Student: The target is the YbgC/YbaW family acyl-CoA thioester hydrolase from Simonsiella muelleri.

Target sequence: MSHSIYIHNFHLDGYGHVNNARYLEFLEQARWHYFQQLNMSEILRQIQLVVVHLDIQYRQAIECDETILIDTHILSAQSRRLMLQQIIRLSGSLKIAAQANVTLMPTQNGKTFRLPETVLQKFNQLISQEK

Starting nanobody: QVQLVESGGGLVQAGGSLRLSCAASGSISRFNYVGWYRQAPGKQRELVAVILSDGRTKYADSVEGRSTISSDNAKNTVYLQLSSLKPEDTAVYYCNAIRIRGSPSGETYDYWGQGTQVTVSS

Predicted starting complex, target first:
């Protein structure tokens, strides 16, 4: 499910482009939206999904007054590791602005936590459907 | 290997209407984006309208208020209804579909039709 964000002047750096750190904030907002759309809000109140690795490729600058679309997909799911792919596109052209692979670790009370089997089965079903 | 086939183009008088169709050889529900682009002679190809997998639509400013994109998943077809046509709308119109495959390489698949000519006479 694609998440839409409008780009304002305060998102820009001194060169008139979206600051690189803002991309990570947009990706985080899109991840919350993605999991909400999967009806996982109750589990996510009890489990903190912490980003432990992020690999991002910047392909095109994002400018003021653009709207971006962010697609999120699960690449793999294990009991203690979730990998997502996120793609940012410019809504006016559908060109890719950035691509990211994001690794999340479930935690509870500051310690690693095993995802419930029902959650893993749901994630693996979603991965299988995209093949 | 999905094939996209456009139809519904032709010659129409200014102020008239056309409905373009894009028939897919496979399930259209698998695409993240299905849309229409157009290319006039000597110009770059531009996005006209797109429908997302959740039903949301977006339109280029040049056709907003004069166009409607819709899908019929049972027929694997996406439609673009154009009204109040202007000579500036003359172009080859292409259907495009984008499938995002969840792989570590970030693969996406862009599928294109061969195009249908729309000519608007003044």

Every structure and outcome here comes from computational prediction, not from an assay.

Numbering each chain sequentially, is the nanobody's p.Arg30Gln variant predicted to be a poorer binder than the starting design?

Tutor: Yes, a far poorer one. Arg30, in CDR1, only grazes the target's Lys131, yet with glutamine the complex cannot be modelled reliably. So faint a contact doesn't explain the drop. The starting design is the incumbent.

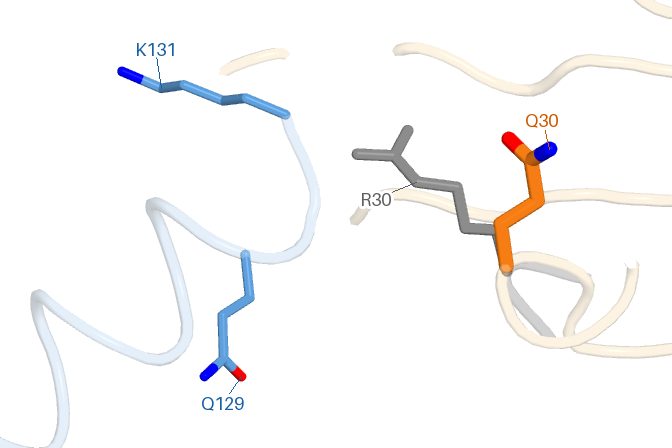
p.Arg30Gln overlaid on the earlier pose near Gln129 and Lys131, with the old side chain gray, the new one orange and target residues blue. These views use one predicted model apiece and draw its polar contacts as dashes; the text goes by what most predictions agree on, which may be fewer bonds.

Student: True or false: p.Gly106Arg would boost affinity for the target.

Tutor: False; predicted affinity falls sharply. Gly106, in CDR3, lies lightly against the target's Gln85 and Gln99, and the arginine variant finds no dependable placement. The loop may need glycine's small size or backbone freedom here.

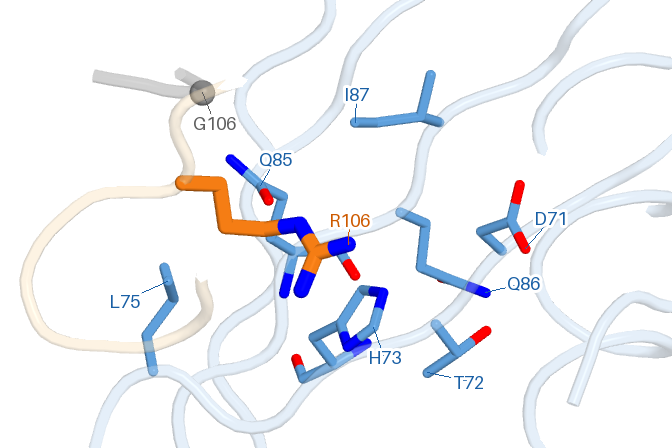
p.Gly106Arg overlaid on the earlier pose, near target His73, Leu75, Gln85 and Ile87.

Student: Would p.Arg99Tyr hurt how this nanobody sticks?

Tutor: Yes, it's predicted to hurt badly. Arg99, in CDR3, hydrogen-bonds to the backbone of Glu130 and Lys131 at the target's C-terminus. With tyrosine, the binding mode becomes uncertain. A stiff, neutral ring probably cannot replace a long, positive donor reaching for backbone oxygens.

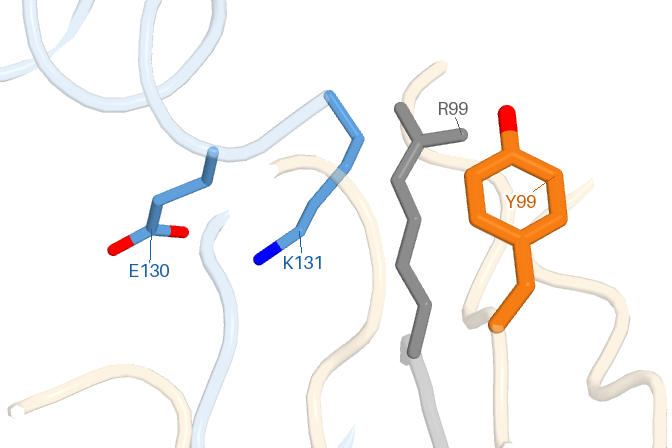
p.Arg99Tyr with target Glu130 and Lys131.

Student: Tell me if p.Gly106Asn compromises binding.

Tutor: Yes, predicted binding is severely compromised. Glycine's light touch on the target's Gln85 and Gln99 again gives way to an unreliable model. Asparagine is neutral and much smaller than arginine, so the trouble may be having a side chain here at all.

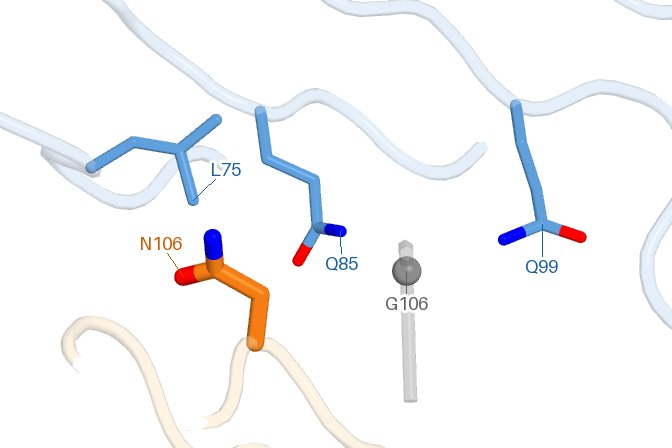
p.Gly106Asn overlaid on the earlier pose, near target Leu75, Gln85 and Gln99.

Student: Would p.Thr108Glu be a gain or a loss for binding?

Tutor: A predicted gain. Thr108, in CDR3, only brushes the target's Ile87, Arg89 and Ile96. Glutamate is longer and negatively charged, and forms a salt bridge with Arg89, the likely source of the benefit. Nearby, the nanobody's Pro104 settles against target Leu75, and the backbone of its Ser105 hydrogen-bonds to target Gln99. This design becomes the incumbent.

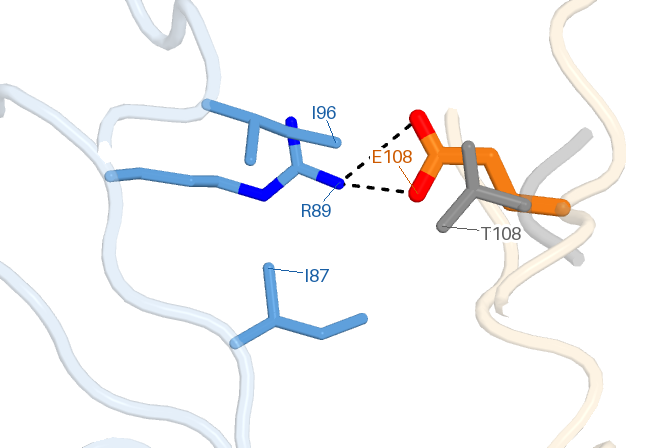
p.Thr108Glu with target Ile87, Arg89 and Ile96.

Student: Is the p.Lys58His variant a poorer binder than the incumbent?

Tutor: No, it's predicted to be about equivalent. Lys58, in CDR2, rests against the target's Leu69 and Ser91, and histidine does the same. Lysine's positive charge seems dispensable here. The incumbent stays.

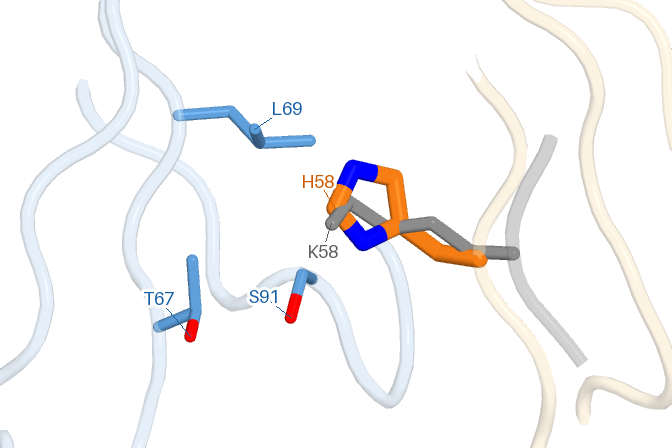
p.Lys58His with target Thr67, Leu69 and Ser91.

Student: True or false: p.Tyr33Arg would raise affinity.

Tutor: False; computed affinity drops steeply. Tyr33, in CDR1, nestles among the target's Leu69, Asp71, Arg89 and Leu94 and hydrogen-bonds to Asp71. The arginine variant has no trustworthy pose. Although arginine could in principle pair with Asp71, it lacks the ring that presumably suits the leucines, and it would bring positive charge close to Arg89.

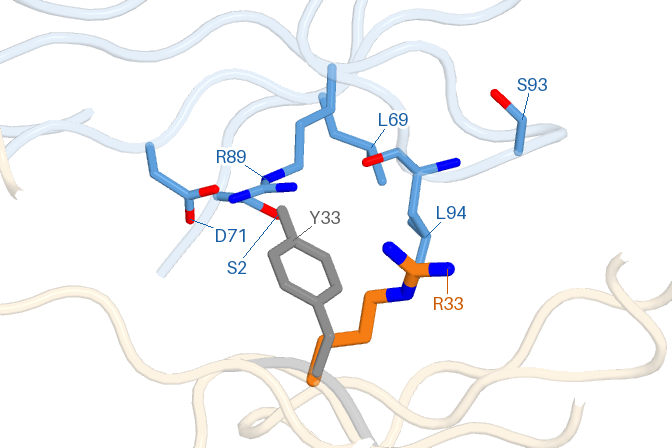
p.Tyr33Arg overlaid on the earlier pose, near target Leu69, Asp71, Arg89 and Leu94.

Student: Would p.Pro104Tyr hurt the nanobody's grip?

Tutor: No, the prediction shows no real effect. Pro104, in CDR3, touches the target's Leu75 and hydrogen-bonds through its backbone to Asn101. Tyrosine keeps both, lies against target Met83 and Asn101, and adds a hydrogen bond to Asp55. Elsewhere, the nanobody's Asp54 loses touch with target Met1. There seems to be room for a large ring, but the extra contacts bring no net benefit, and the incumbent keeps proline.

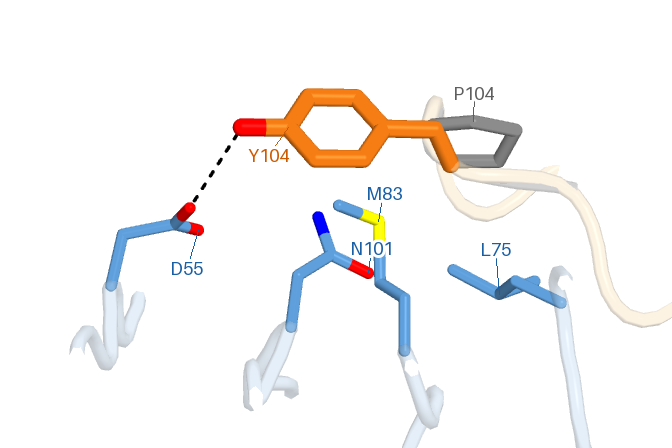
p.Pro104Tyr with target Asp55, Leu75, Met83 and Asn101.

Student: Tell me whether p.Ile100Phe compromises binding.

Tutor: Yes, heavily, according to the prediction. Ile100, in CDR3, sits against Asp71, His73 and Ile87 on the target's strands. Phenylalanine touches the same residues, so the contacts alone don't account for this. A broad, flat ring may fit less well than a compact, branched side chain.

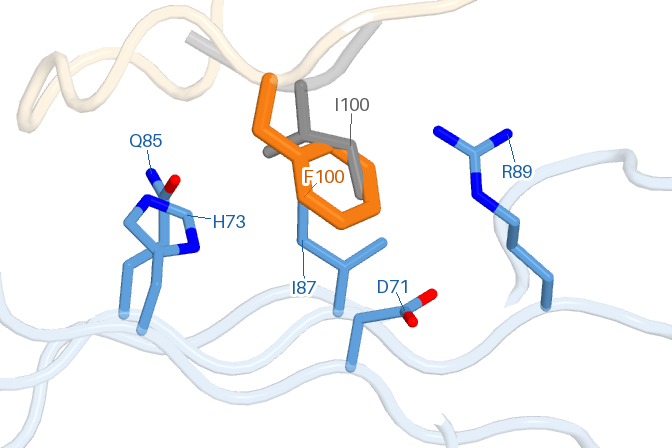
p.Ile100Phe with target Asp71, His73, Gln85, Ile87 and Arg89.

Student: Would p.Tyr33Gln be a gain or a loss?

Tutor: A large predicted loss. With glutamine, no convincing complex emerges. It can form hydrogen bonds, but probably cannot match tyrosine's broad contact with the target's Leu69, Asp71, Arg89 and Leu94. Since neutral glutamine and charged arginine both fare poorly, the missing aromatic ring is a likelier explanation than charge.

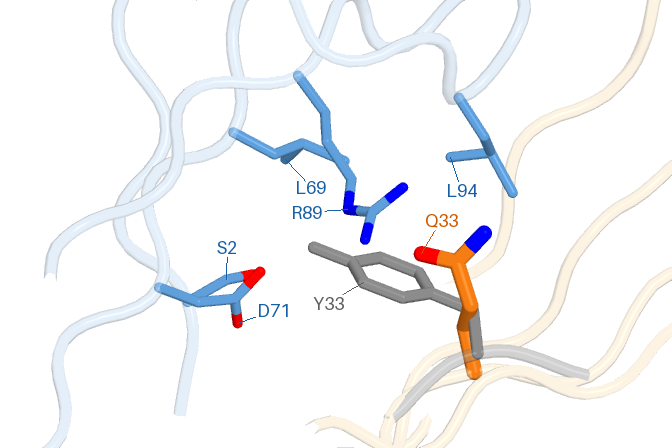
p.Tyr33Gln overlaid on the earlier pose, near target Leu69, Asp71, Arg89 and Leu94.

Student: Does p.Lys58Val make a poorer binder than the incumbent?

Tutor: No, a roughly equal one in the model. The shorter valine keeps lysine's contact with the target's Ser91 but no longer reaches Leu69, while the nanobody's Arg56 gains a hydrogen bond to target Ser4. Lysine, histidine and valine all serve, which suggests a tolerant position. The incumbent is unchanged.

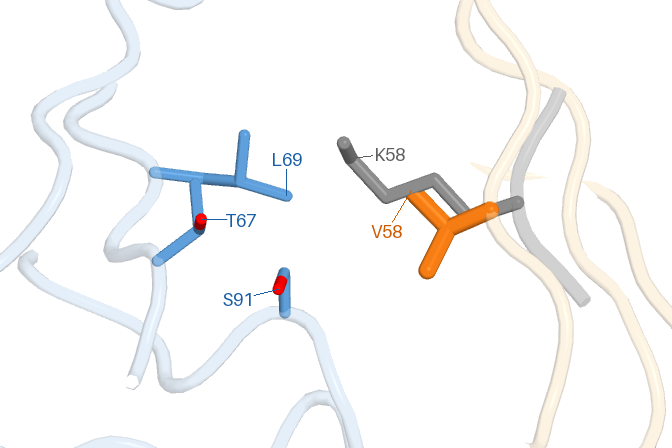
p.Lys58Val with target Thr67, Leu69 and Ser91.

Student: True or false: p.Ile100Met would improve affinity.

Tutor: False; expected affinity goes far down. Methionine retains isoleucine's contacts with the target's Asp71, His73 and Ile87 and also reaches Gln85, while the nanobody's Pro104 comes away from target Leu75. Hydrophobicity alone appears insufficient. Both methionine and phenylalanine lack isoleucine's branch next to the backbone, which may set the fit or steady the loop.

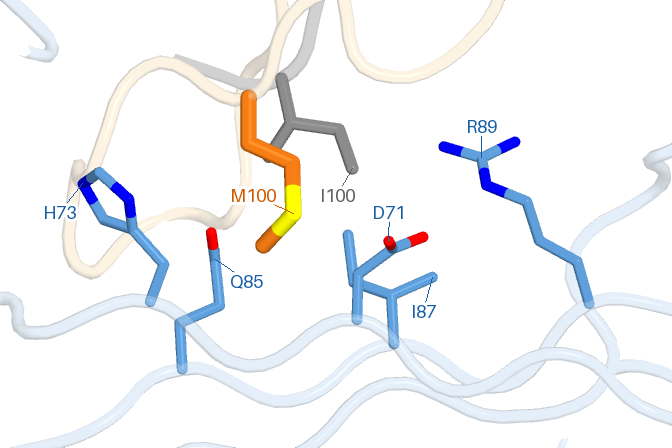
p.Ile100Met with target Asp71, His73, Gln85, Ile87 and Arg89.

Student: Would p.Gly102Pro hurt how the nanobody sticks?

Tutor: No, it should help, according to the prediction. Gly102, in CDR3, merely skims the target's His73, Leu75 and Gln85. Proline presses against His73 and Glu130, although the nanobody's Pro104 loses its contact with target Leu75. The new ring adds contact surface and may also stiffen the loop in a shape suited to binding. This design becomes the incumbent, with Glu108 carried along.

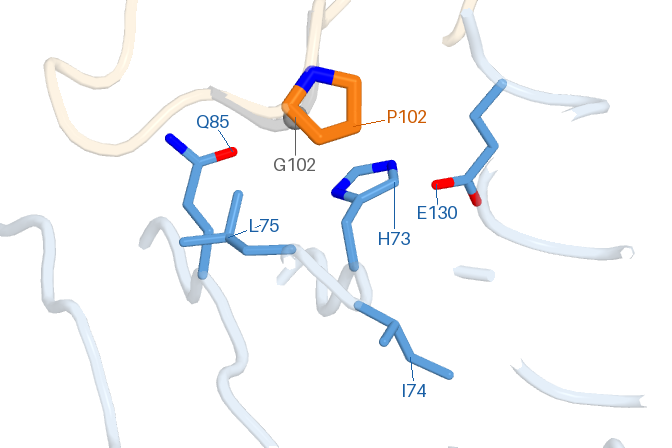
p.Gly102Pro with target His73, Leu75, Gln85 and Glu130.

Student: Tell me if p.Pro104Gly compromises binding.

Tutor: Yes, predicted binding is weaker. The backbone hydrogen bond to the target's Asn101 survives, but the nanobody's Ile98 loses contact with target Arg89, and its Ser103 loses a backbone hydrogen bond to target Gln85. Tyrosine is tolerated here, so proline itself seems not to be required. More likely, glycine leaves the loop too loose. The incumbent keeps Pro104.

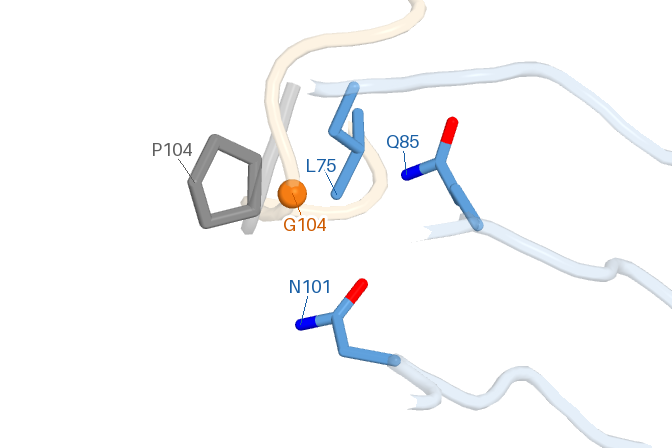
p.Pro104Gly with target Leu75, Gln85 and Asn101.

Student: Would p.Glu108Tyr be a gain or a loss for binding?

Tutor: A loss, and a large one in the prediction. Tyrosine leans on the target's Ile96 but gives up glutamate's salt bridge with Arg89. Glutamate outperforms both threonine and tyrosine, which suggests that pairing with the arginine matters more than covering the neighbouring hydrophobic surface.

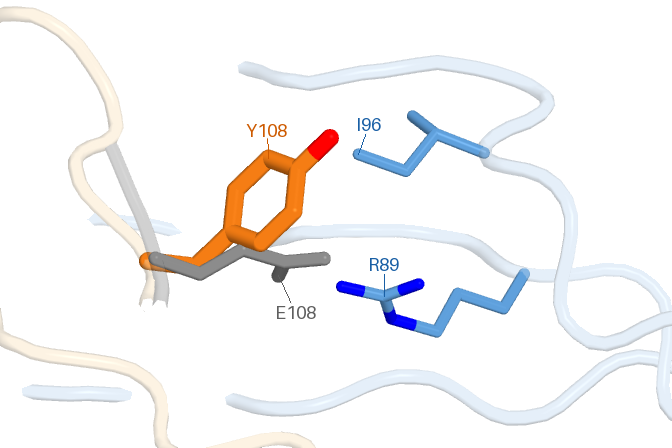
p.Glu108Tyr with target Arg89 and Ile96.

Student: Which design is best overall?

Tutor: The incumbent, p.Gly102Pro/p.Thr108Glu. It is predicted to bind far better than the starting nanobody, and its interface is modelled with confidence.

Its sequence: QVQLVESGGGLVQAGGSLRLSCAASGSISRFNYVGWYRQAPGKQRELVAVILSDGRTKYADSVEGRSTISSDNAKNTVYLQLSSLKPEDTAVYYCNAIRIRPSPSGEEYDYWGQGTQVTVSS

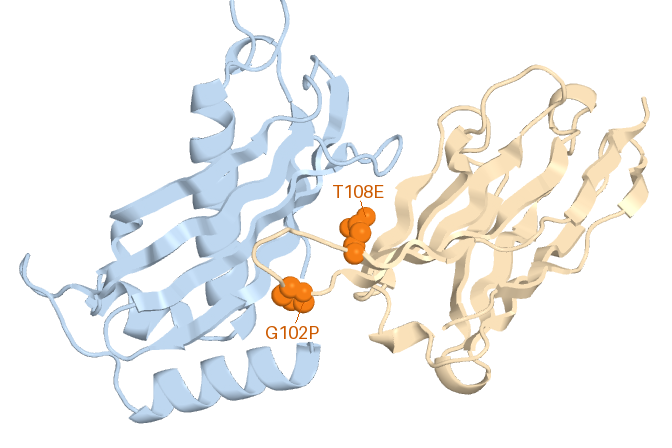
The whole final complex, with the target pale blue, the nanobody pale orange and the side chains changed by p.Gly102Pro/p.Thr108Glu as orange spheres.

Student: What does this target want from a binder?

Tutor: The predictions favor a tyrosine at binder position 33, covering the target's Leu69 and Leu94 and hydrogen-bonding to Asp71. In CDR3, they favor arginine at 99 for the target's C-terminal backbone, branched isoleucine at 100 against Asp71, His73 and Ile87, proline at 102 against His73 and Glu130, and negatively charged glutamate at 108 opposite Arg89.

Binder residues 103 to 105 hold the target's Gln85, Asn101 and Gln99 through backbone hydrogen bonds, so loop shape probably matters. Position 104 accepts proline or tyrosine, while 106 is best left as glycine. Arg30 is also worth keeping, though its contacts don't reveal why, and position 58 tolerates varied side chains. The nanobody's Tyr37, Leu47 and Val50 meet the target loop around Ser93 and Leu94, but no mutation tests them.

The predictions argue against removing the ring at 33, adding a side chain at 106, putting glycine at 104, swapping Ile100 for phenylalanine or methionine, and trading the charged residues at 99 and 108 for tyrosine.